Biochemist: The target is ribosomal RNA large subunit methyltransferase E from an uncultured marine bacterium: MKKIKGVHFIKGDINKLADRSQIYAKMNKADLVLSDIAPNISGIEDVDQANFVEILESILSICSDLLKINGVLVMKFFIGSSYDFSRGKLKQSFSKVATYKPDSSRRSSNEVFFVCNGYKD

The starting binder is a nanobody, numbered sequentially rather than by an antibody scheme: QVQLVESGGGLVQAGDSLRLSCAASGRTDDIAILGWFRQAPGKERERVASIIVVISPTDYADSVKGRFTISRDNAKRTLYLQMNTLKPEDTAVYYCAAQDWDDDLYWGQGTQVTVSS

Backbone model:
Amino acid sequence: MKKIKGVHFIKGDINKLADRSQIYAKMNKADLVLSDIAPNISGIEDVDQANFVEILESILSICSDLLKINGVLVMKFFIGSSYDFSRGKLKQSFSKVATYKPDSSRRSSNEVFFVCNGYKD
Amino acid sequence: QVQLVESGGGLVQAGDSLRLSCAASGRTDDIAILGWFRQAPGKERERVASIIVVISPTDYADSVKGRFTISRDNAKRTLYLQMNTLKPEDTAVYYCAAQDWDDDLYWGQGTQVTVSS
């Protein structure tokens, strides 16, 4: 497994994030947190949007343990009805937030990444 | 407001290399993402390469991976696209683009690249 100095990678099953919270609390903070966590899409809009918001809340909690002040978060997200709410919530914790659409090879996907700069706390 | 001016396009033969430059001016301190796009005749504009400024990772279209390299010189406010092993299908107008932290997009006027067989 590759380690990159000043970077924490958050991967895996959303259902197991709570199990790892005690480990995160004991780790050193980093300049950059990268999250590839996403829910399985149910196809039921209200359920999917609630799941996206819950993931966001969990990642922000993790940032309080793993991300230095003024640090950067890059996290997977999806364009949908919770997008504006989620972007606004990130702006409460970061001074700047931009939306990045990855490589055009997946151009039918609603997948995006939030690039969040200037972590406040 | 950000202003972008591309240069370095031209007519080359297949297999040649070419380097495009994009000079940025104006309020360049608010740029979050920089990129190169291209539009061939009769086709939609497509992303070729991009860079997330604050962390410097790069991303490439599959059709150009291994042949094209995006880079920047922050001191000169210049974005580059190094294009190696050019193919006739790379023929297009190439555009520089910037996205600020409000997700607003700024475009250059484009530079023509023509690759003959």
């Amino acid at each position: 497994m590759k380690k990159i100095k000043g970077v924490h990678f958050i991967k895996g099953d959303i259902n197991k994030l709570a199990d790892r919270s005690q480990i995160y609390a004991k780790m050193n903070k980093a300049d950059l947190v990268l999250s590839d966590i996403a829910p399985n899409i149910s196809g039921i809009e209200d359920v999917d949007q609630a799941n996206f918001v819950e993931i966001l809340e969990s990642i922000l909690s993790i940032c309080s343990d793993l991300l230095k002040i003024n640090g950067v978060l890059v996290m997977k997200f999806f364009i949908g009805s919770s997008y504006d709410f989620s972007r606004g919530k990130l702006k409460q914790s970061f001074s700047k937030v931009a939306t990045y659409k990855p490589d055009s090879s997946r151009r039918s996907s609603n997948e995006v990444f939030f690039v969040c700069n200037g972590y406040k706390d | 407001q950000v202003q972008l001016v591309e240069s370095g396009g031209g007519l080359v033969q297949a297999g040649d290399s070419l380097r495009l430059s994009c000079a940025a001016s104006g309020r360049t301190d608010d740029i979050a993402i920089l990129g190169w796009f291209r539009q061939a005749p009769g086709k939609e504009r497509e992303r070729v390469a991009s860079i997330i400024v604050v962390i410097s990772p790069t991303d490439y279209a599959d059709s150009v991976k291994g042949r094209f390299t995006i880079s920047r010189d922050n001191a000169k406010r210049t974005l580059y696209l190094q294009m190696n092993t050019l193919k006739p299908e790379d023929t297009a107008v190439y555009y520089c683009a910037a996205q600020d932290w409000d997700d607003d997009l700024y475009w250059g006027q484009g530079t023509q690249v023509t690759v003959s067989s």

Where do they meet?

Structural biologist: Mainly along target strands bearing Leu32, Val72, Lys96 through Tyr100, Val115 and Asn117, beside a helix bearing Arg87. All structures and outcomes here are computed predictions about that interface, not measurements.

Biochemist: In the first round, is the binder's tryptophan 101 to leucine a gain-of-affinity edit?

Structural biologist: No, predicted affinity falls sharply. This CDR3 tryptophan lies against target Lys96, Val97, Ala98, Val115 and Asn117. Leucine yields no reliable pose, perhaps because it cannot replace the broad ring.

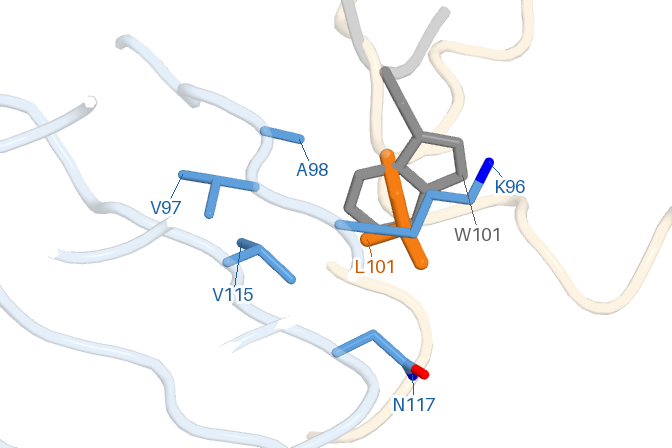
Tryptophan 101 (gray) to leucine (orange), with target Lys96, Val97, Ala98, Val115 and Asn117 (blue). In every panel, a dashed line is a polar contact in that particular model; the discussion ignores those that don't recur across predictions.

Biochemist: Suppose serine 56 to aspartate, aspartate 59 to tryptophan, aspartate 104 to glutamate and leucine 105 to tyrosine were present. Would the binder be poorer?

Structural biologist: No, it is predicted to be better, and this becomes the parent sequence. Binder position 59 trades a hydrogen bond to target Tyr100 for packing against target Pro102 and Asp103, while binder Arg47 loses its hydrogen bond to the target's Lys101 backbone. The other edited positions make no steady contact, so the new ring may explain the gain, but it is never tested alone.

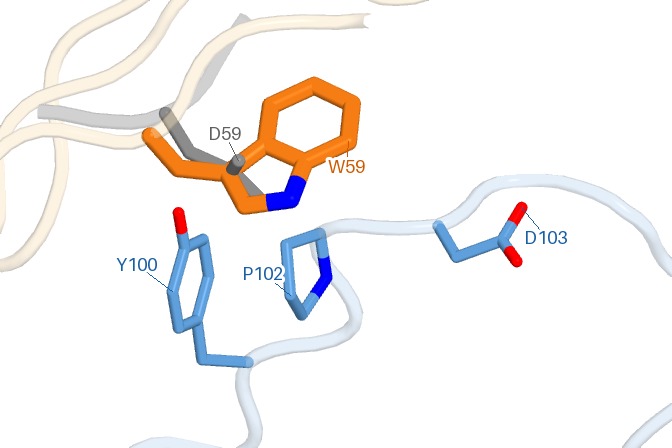
Aspartate 59 to tryptophan, with target Tyr100, Pro102 and Asp103.

Biochemist: If the isoleucine 55 to leucine variant were made, would it lose grip?

Structural biologist: Yes, its modelled grip loosens. This CDR2 isoleucine touches target Leu32 and Val72, whereas leucine keeps only Leu32, suggesting that shape matters. Binder Ile52 also loses target Tyr100, and binder Asp103 loses a hydrogen bond to target Thr99.

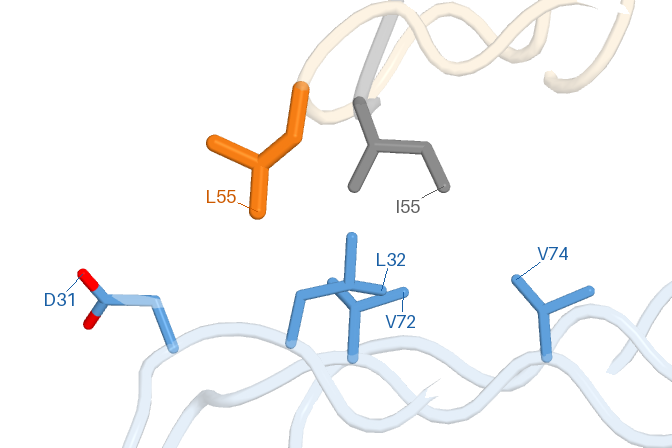
Isoleucine 55 to leucine, with target Leu32 and Val72.

Biochemist: Is aspartate 30 to tyrosine a gain-of-affinity edit?

Structural biologist: No, predicted affinity is about unchanged, so the parent sequence stays. In CDR1, a salt bridge to target Lys96 gives way to packing against that lysine, apparently an even trade.

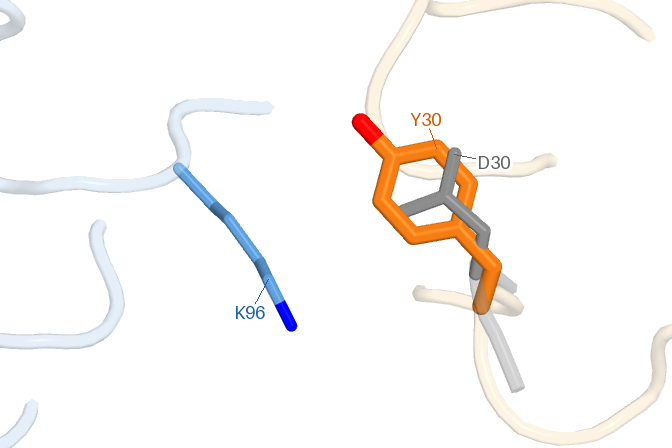
Aspartate 30 to tyrosine, with target Lys96.

Biochemist: Suppose we had isoleucine 52 to valine, isoleucine 55 to leucine, aspartate 102 to glutamate and aspartate 103 to leucine. A poorer binder?

Structural biologist: Yes, far poorer in the prediction, with no dependable pose. In the parent sequence, binder Asp103 forms a salt bridge with target Arg87 and hydrogen bonds with target Thr99, which leucine's side chain cannot do. Both isoleucines make hydrophobic contacts and binder Asp102 grazes Arg87, so the blame may be shared.

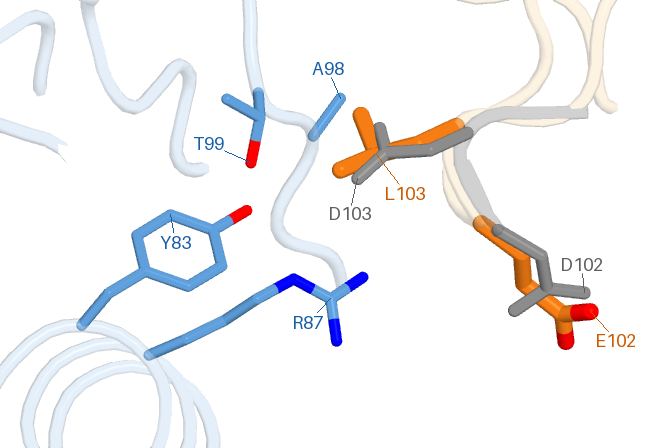
Aspartate 103 to leucine and aspartate 102 to glutamate, overlaid on the earlier pose, with target Arg87 and Thr99.

Biochemist: Would an isoleucine 55 to aspartate variant lose grip?

Structural biologist: Yes, its grip is expected to loosen. Like leucine, aspartate keeps target Leu32 but loses Val72, and a charge probably suits this greasy patch poorly. Binder Arg47 gains contact with target Tyr100, but binder Asp103 again drops a hydrogen bond to target Thr99.

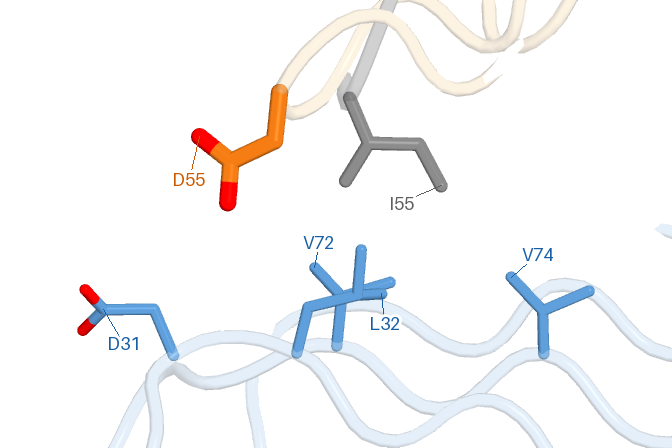
Isoleucine 55 to aspartate, with target Leu32 and Val72.

Biochemist: Do alanine 32 to isoleucine, isoleucine 52 to valine, isoleucine 55 to valine and glutamine 99 to lysine together raise affinity?

Structural biologist: No, computed affinity drops steeply, and no convincing pose emerges. Binder Ala32 only brushes target Ala98 beforehand, while binder Gln99 hydrogen-bonds to the target's Thr99 backbone. Disturbing that bond while shortening two hydrophobic side chains could be responsible, but the effects cannot be separated.

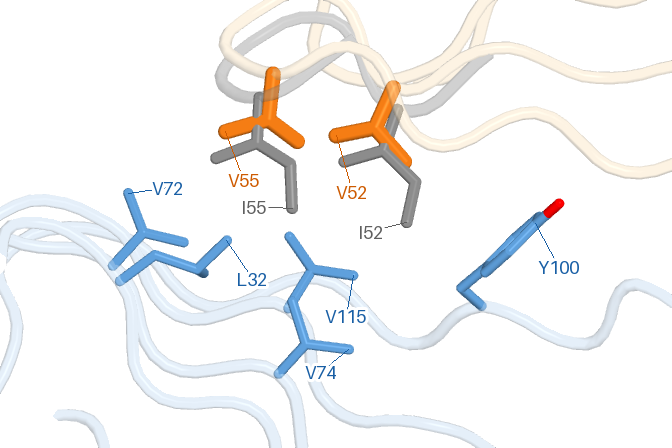
Isoleucines 52 and 55 to valine, overlaid on the earlier pose, with target Leu32, Val72, Tyr100 and Val115.

Biochemist: Suppose tryptophan 101 to methionine were present. Would binding suffer?

Structural biologist: Yes, predicted binding is far poorer. Methionine reaches the same target residues plus Cys116, and binder Ile55 gains target Leu34 and Val74. However, binder Arg47 loses packing with target Pro102, binder Ile52 loses target Val115, and binder Asp103 loses a hydrogen bond to target Thr99. A flexible chain may seat the binder less well than a rigid ring.

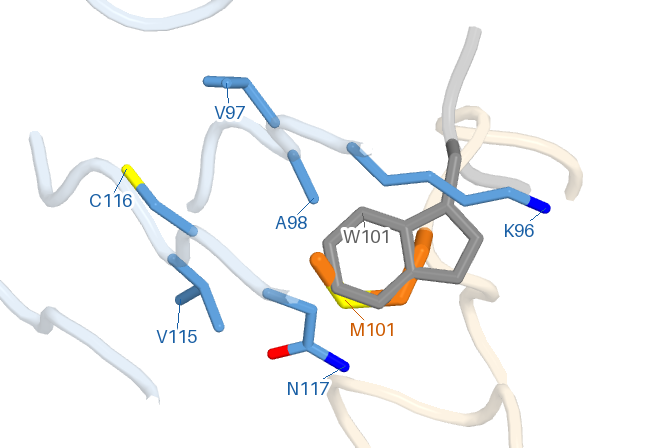
Tryptophan 101 to methionine, with target Lys96 through Ala98 and Val115 through Asn117.

Biochemist: With aspartate 30 to glutamine, tryptophan 59 to leucine, glutamine 99 to phenylalanine and aspartate 103 to tyrosine, would it lose grip?

Structural biologist: No, its modelled grip stays about the same, but in a different pose. Binder Tyr103 leaves target Arg87 and Thr99 for Phe9, Leu34 through Asp36, and Phe113. Binder Phe99 meets target Leu34, binder Leu59 moves to target Asp31, Leu32 and Val72, and binder Gln30 skims the target's Pro102 loop. This round's edits are not kept.

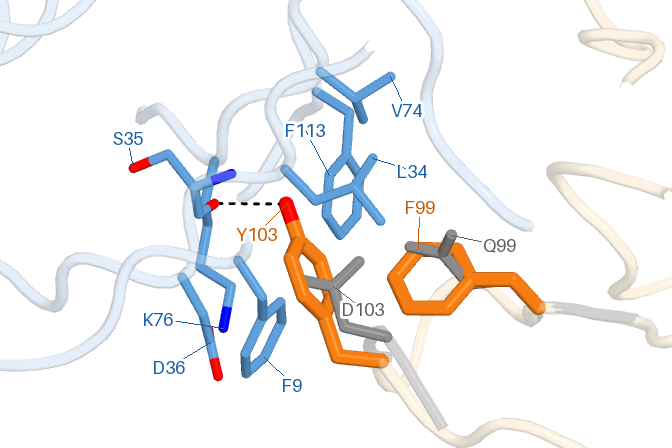
Aspartate 103 to tyrosine and glutamine 99 to phenylalanine, with the old binder overlaid on the new pose beside target Phe9, Leu34 and Phe113.

Biochemist: Is glutamine 99 to asparagine a gain-of-affinity edit?

Structural biologist: No, it reduces predicted affinity. The shorter amide keeps the hydrogen bond to the target's Thr99 backbone, and the backbone of binder Trp101 gains one to target Arg87, so the contacts don't explain the loss.

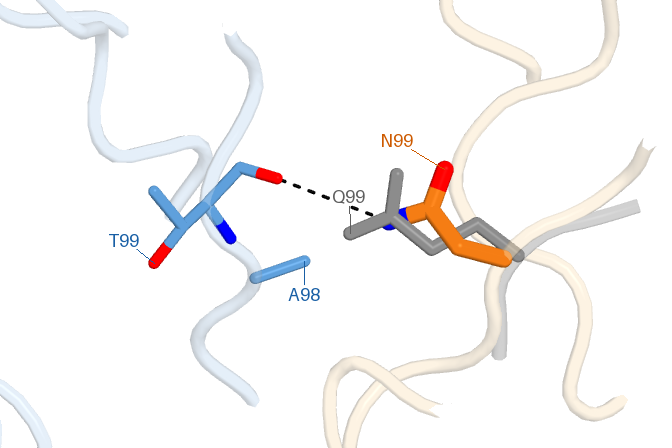
Glutamine 99 to asparagine, with target Ala98 and Thr99.

Biochemist: Suppose we had alanine 32 to tyrosine, isoleucine 33 to histidine, valine 54 to threonine and aspartate 103 to glycine. A poorer binder?

Structural biologist: Yes, a poorer one is predicted. Binder Tyr32 rests against target Ala98 and binder His33 retains target Tyr100, but binder Thr54 only grazes target Val72, where valine packs. Glycine gives up target Arg87 and Thr99, and binder Ser50 and Gln99 lose their hydrogen bonds. The thinner polar network plausibly matters, though no edit is isolated.

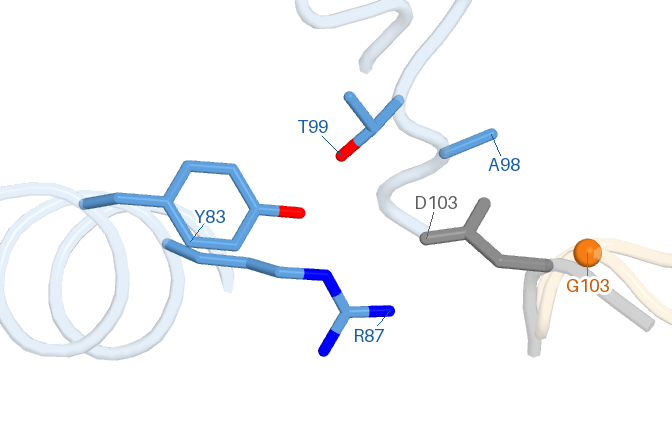
Aspartate 103 to glycine, with target Arg87 and Thr99.

Biochemist: If the tryptophan 101 to glutamate variant were made, would it lose grip?

Structural biologist: Yes, its computed grip loosens greatly, leaving no trustworthy pose. Like leucine and methionine, glutamate lacks the flat surface that seems necessary across target Lys96 through Ala98, and it adds a charge that is costly to bury.

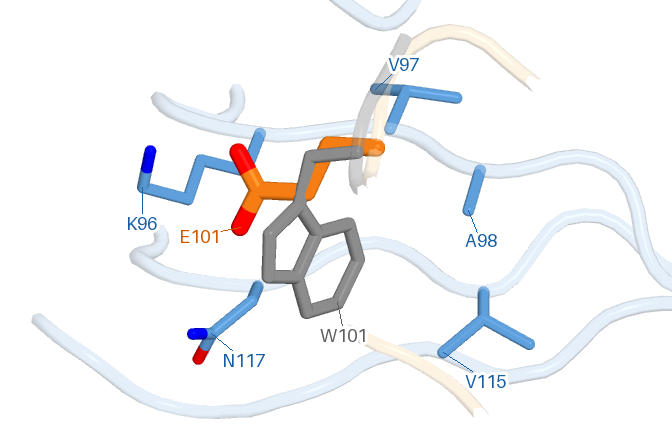
Tryptophan 101 to glutamate, overlaid on the earlier pose, with target Lys96, Ala98 and Val115.

Biochemist: Does aspartate 103 to glutamate improve affinity?

Structural biologist: No, predicted affinity declines. Glutamate preserves the salt bridge to target Arg87 and the hydrogen bond to the target's Thr99 backbone, but loses the one to that threonine's side chain. It is probably too long to satisfy them all.

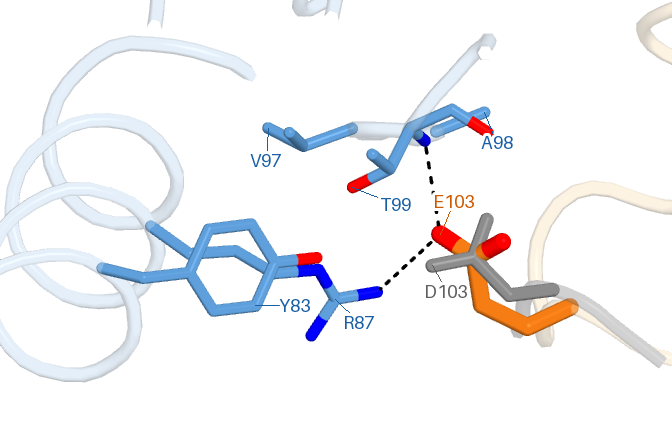
Aspartate 103 to glutamate, with target Arg87, Ala98 and Thr99.

Biochemist: Suppose aspartate 103 to leucine were present alone. Would the binder be poorer?

Structural biologist: Yes, it is predicted to be far poorer, and cannot be placed with confidence. Leucine is similar in size but offers target Arg87 and Thr99 no polar partner. Glutamate's milder loss suggests that the carboxylate matters most.

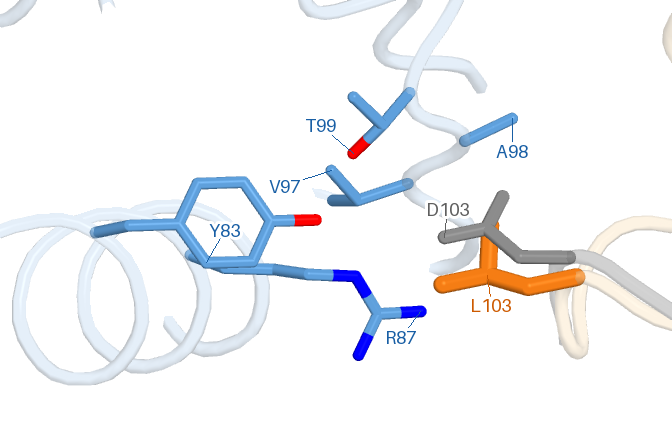
Aspartate 103 to leucine, with target Tyr83, Arg87 and Thr99.

Biochemist: Would an isoleucine 52 to tyrosine variant lose grip?

Structural biologist: Yes, its expected grip is much looser, with no reliable pose. This CDR2 isoleucine nestles against target Tyr100 and Val115, where there may be no room for a ring.

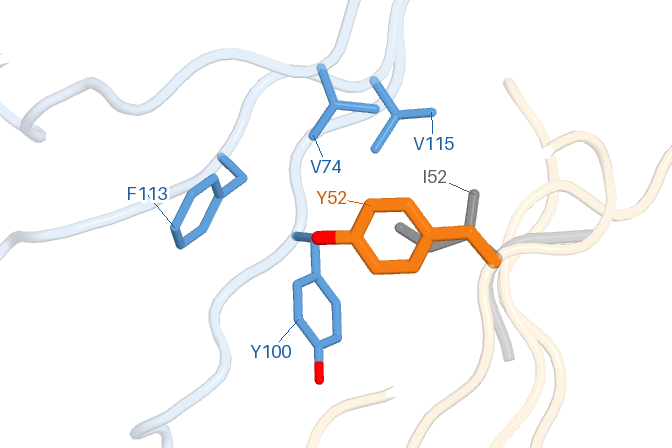
Isoleucine 52 to tyrosine, with target Val74, Tyr100, Phe113 and Val115.

Biochemist: Is isoleucine 33 to tyrosine a gain-of-affinity edit?

Structural biologist: No, it greatly reduces predicted affinity. Tyrosine keeps contact with target Tyr100, hydrogen-bonds to its backbone and adds target Thr99 and Val115, while binder Arg47 loses packing with target Pro102. Those contacts don't readily explain so large a drop.

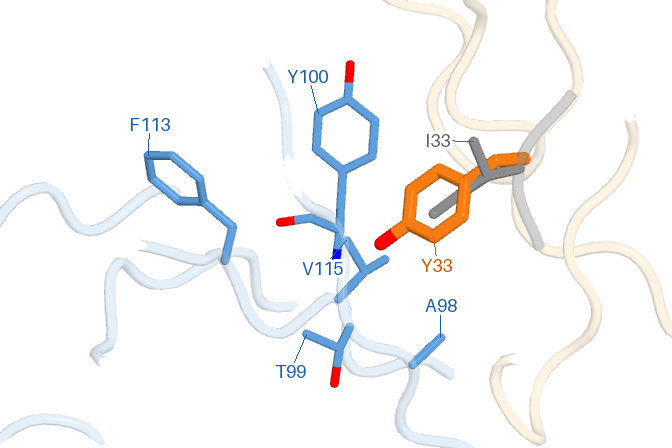
Isoleucine 33 to tyrosine, with target Thr99, Tyr100 and Val115.

Biochemist: Suppose proline 57 to phenylalanine were present. Would the binder be poorer?

Structural biologist: No, it is predicted to be better, and the edit joins the parent sequence. Neither residue steadily touches the target, so contacts offer no explanation. Replacing proline might let CDR2 settle more favorably.

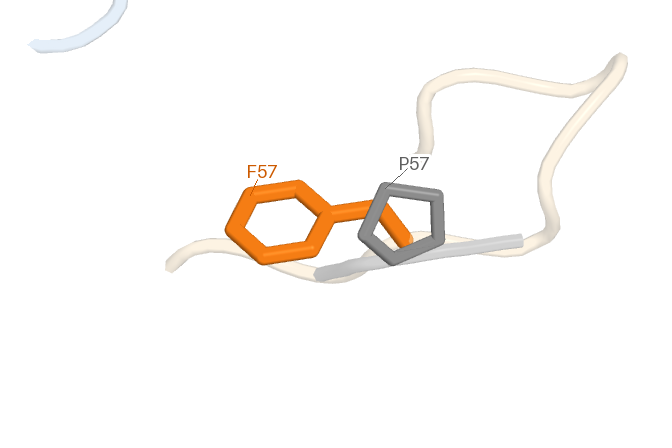
Proline 57 to phenylalanine, with no target residue near enough to draw.

Biochemist: Which design is best overall?

Structural biologist: The one carrying Asp56, Phe57, Trp59, Glu104 and Tyr105. It is predicted to bind far better than the starting nanobody, with moderate confidence in its interface: QVQLVESGGGLVQAGDSLRLSCAASGRTDDIAILGWFRQAPGKERERVASIIVVIDFTWYADSVKGRFTISRDNAKRTLYLQMNTLKPEDTAVYYCAAQDWDDEYYWGQGTQVTVSS

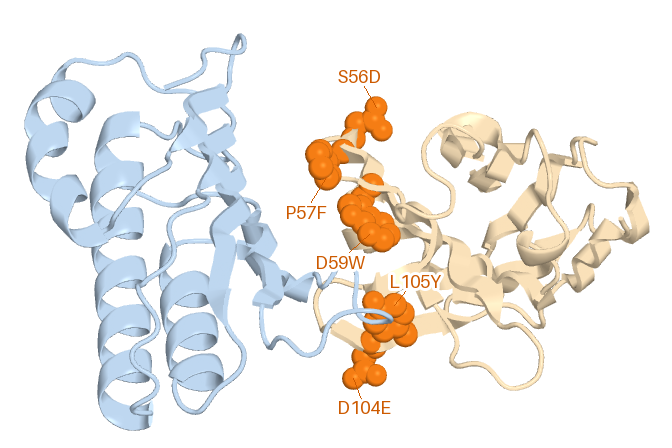
The final complex, with the target pale blue, the binder pale orange and side chains changed from the start as orange spheres.

Biochemist: So what does this target want from a binder?

Structural biologist: In this pose, the predictions favor a CDR3 with tryptophan's broad ring at 101, a short carboxylate at 103 facing target Arg87 and Thr99, and glutamine at 99. They favor compact, branched isoleucines at binder positions 33 and 52 against target Tyr100, and at 55 against target Leu32 and Val72.

Gains appear outside that core, with binder Phe57 and with the group of edits that sets Trp59 against the target's Pro102 loop, while binder position 30 accepts either aspartate or tyrosine. The predictions argue against shrinking binder Trp101 or Gln99, lengthening or neutralizing binder Asp103, putting tyrosine at 33 or 52, and putting leucine or aspartate at 55.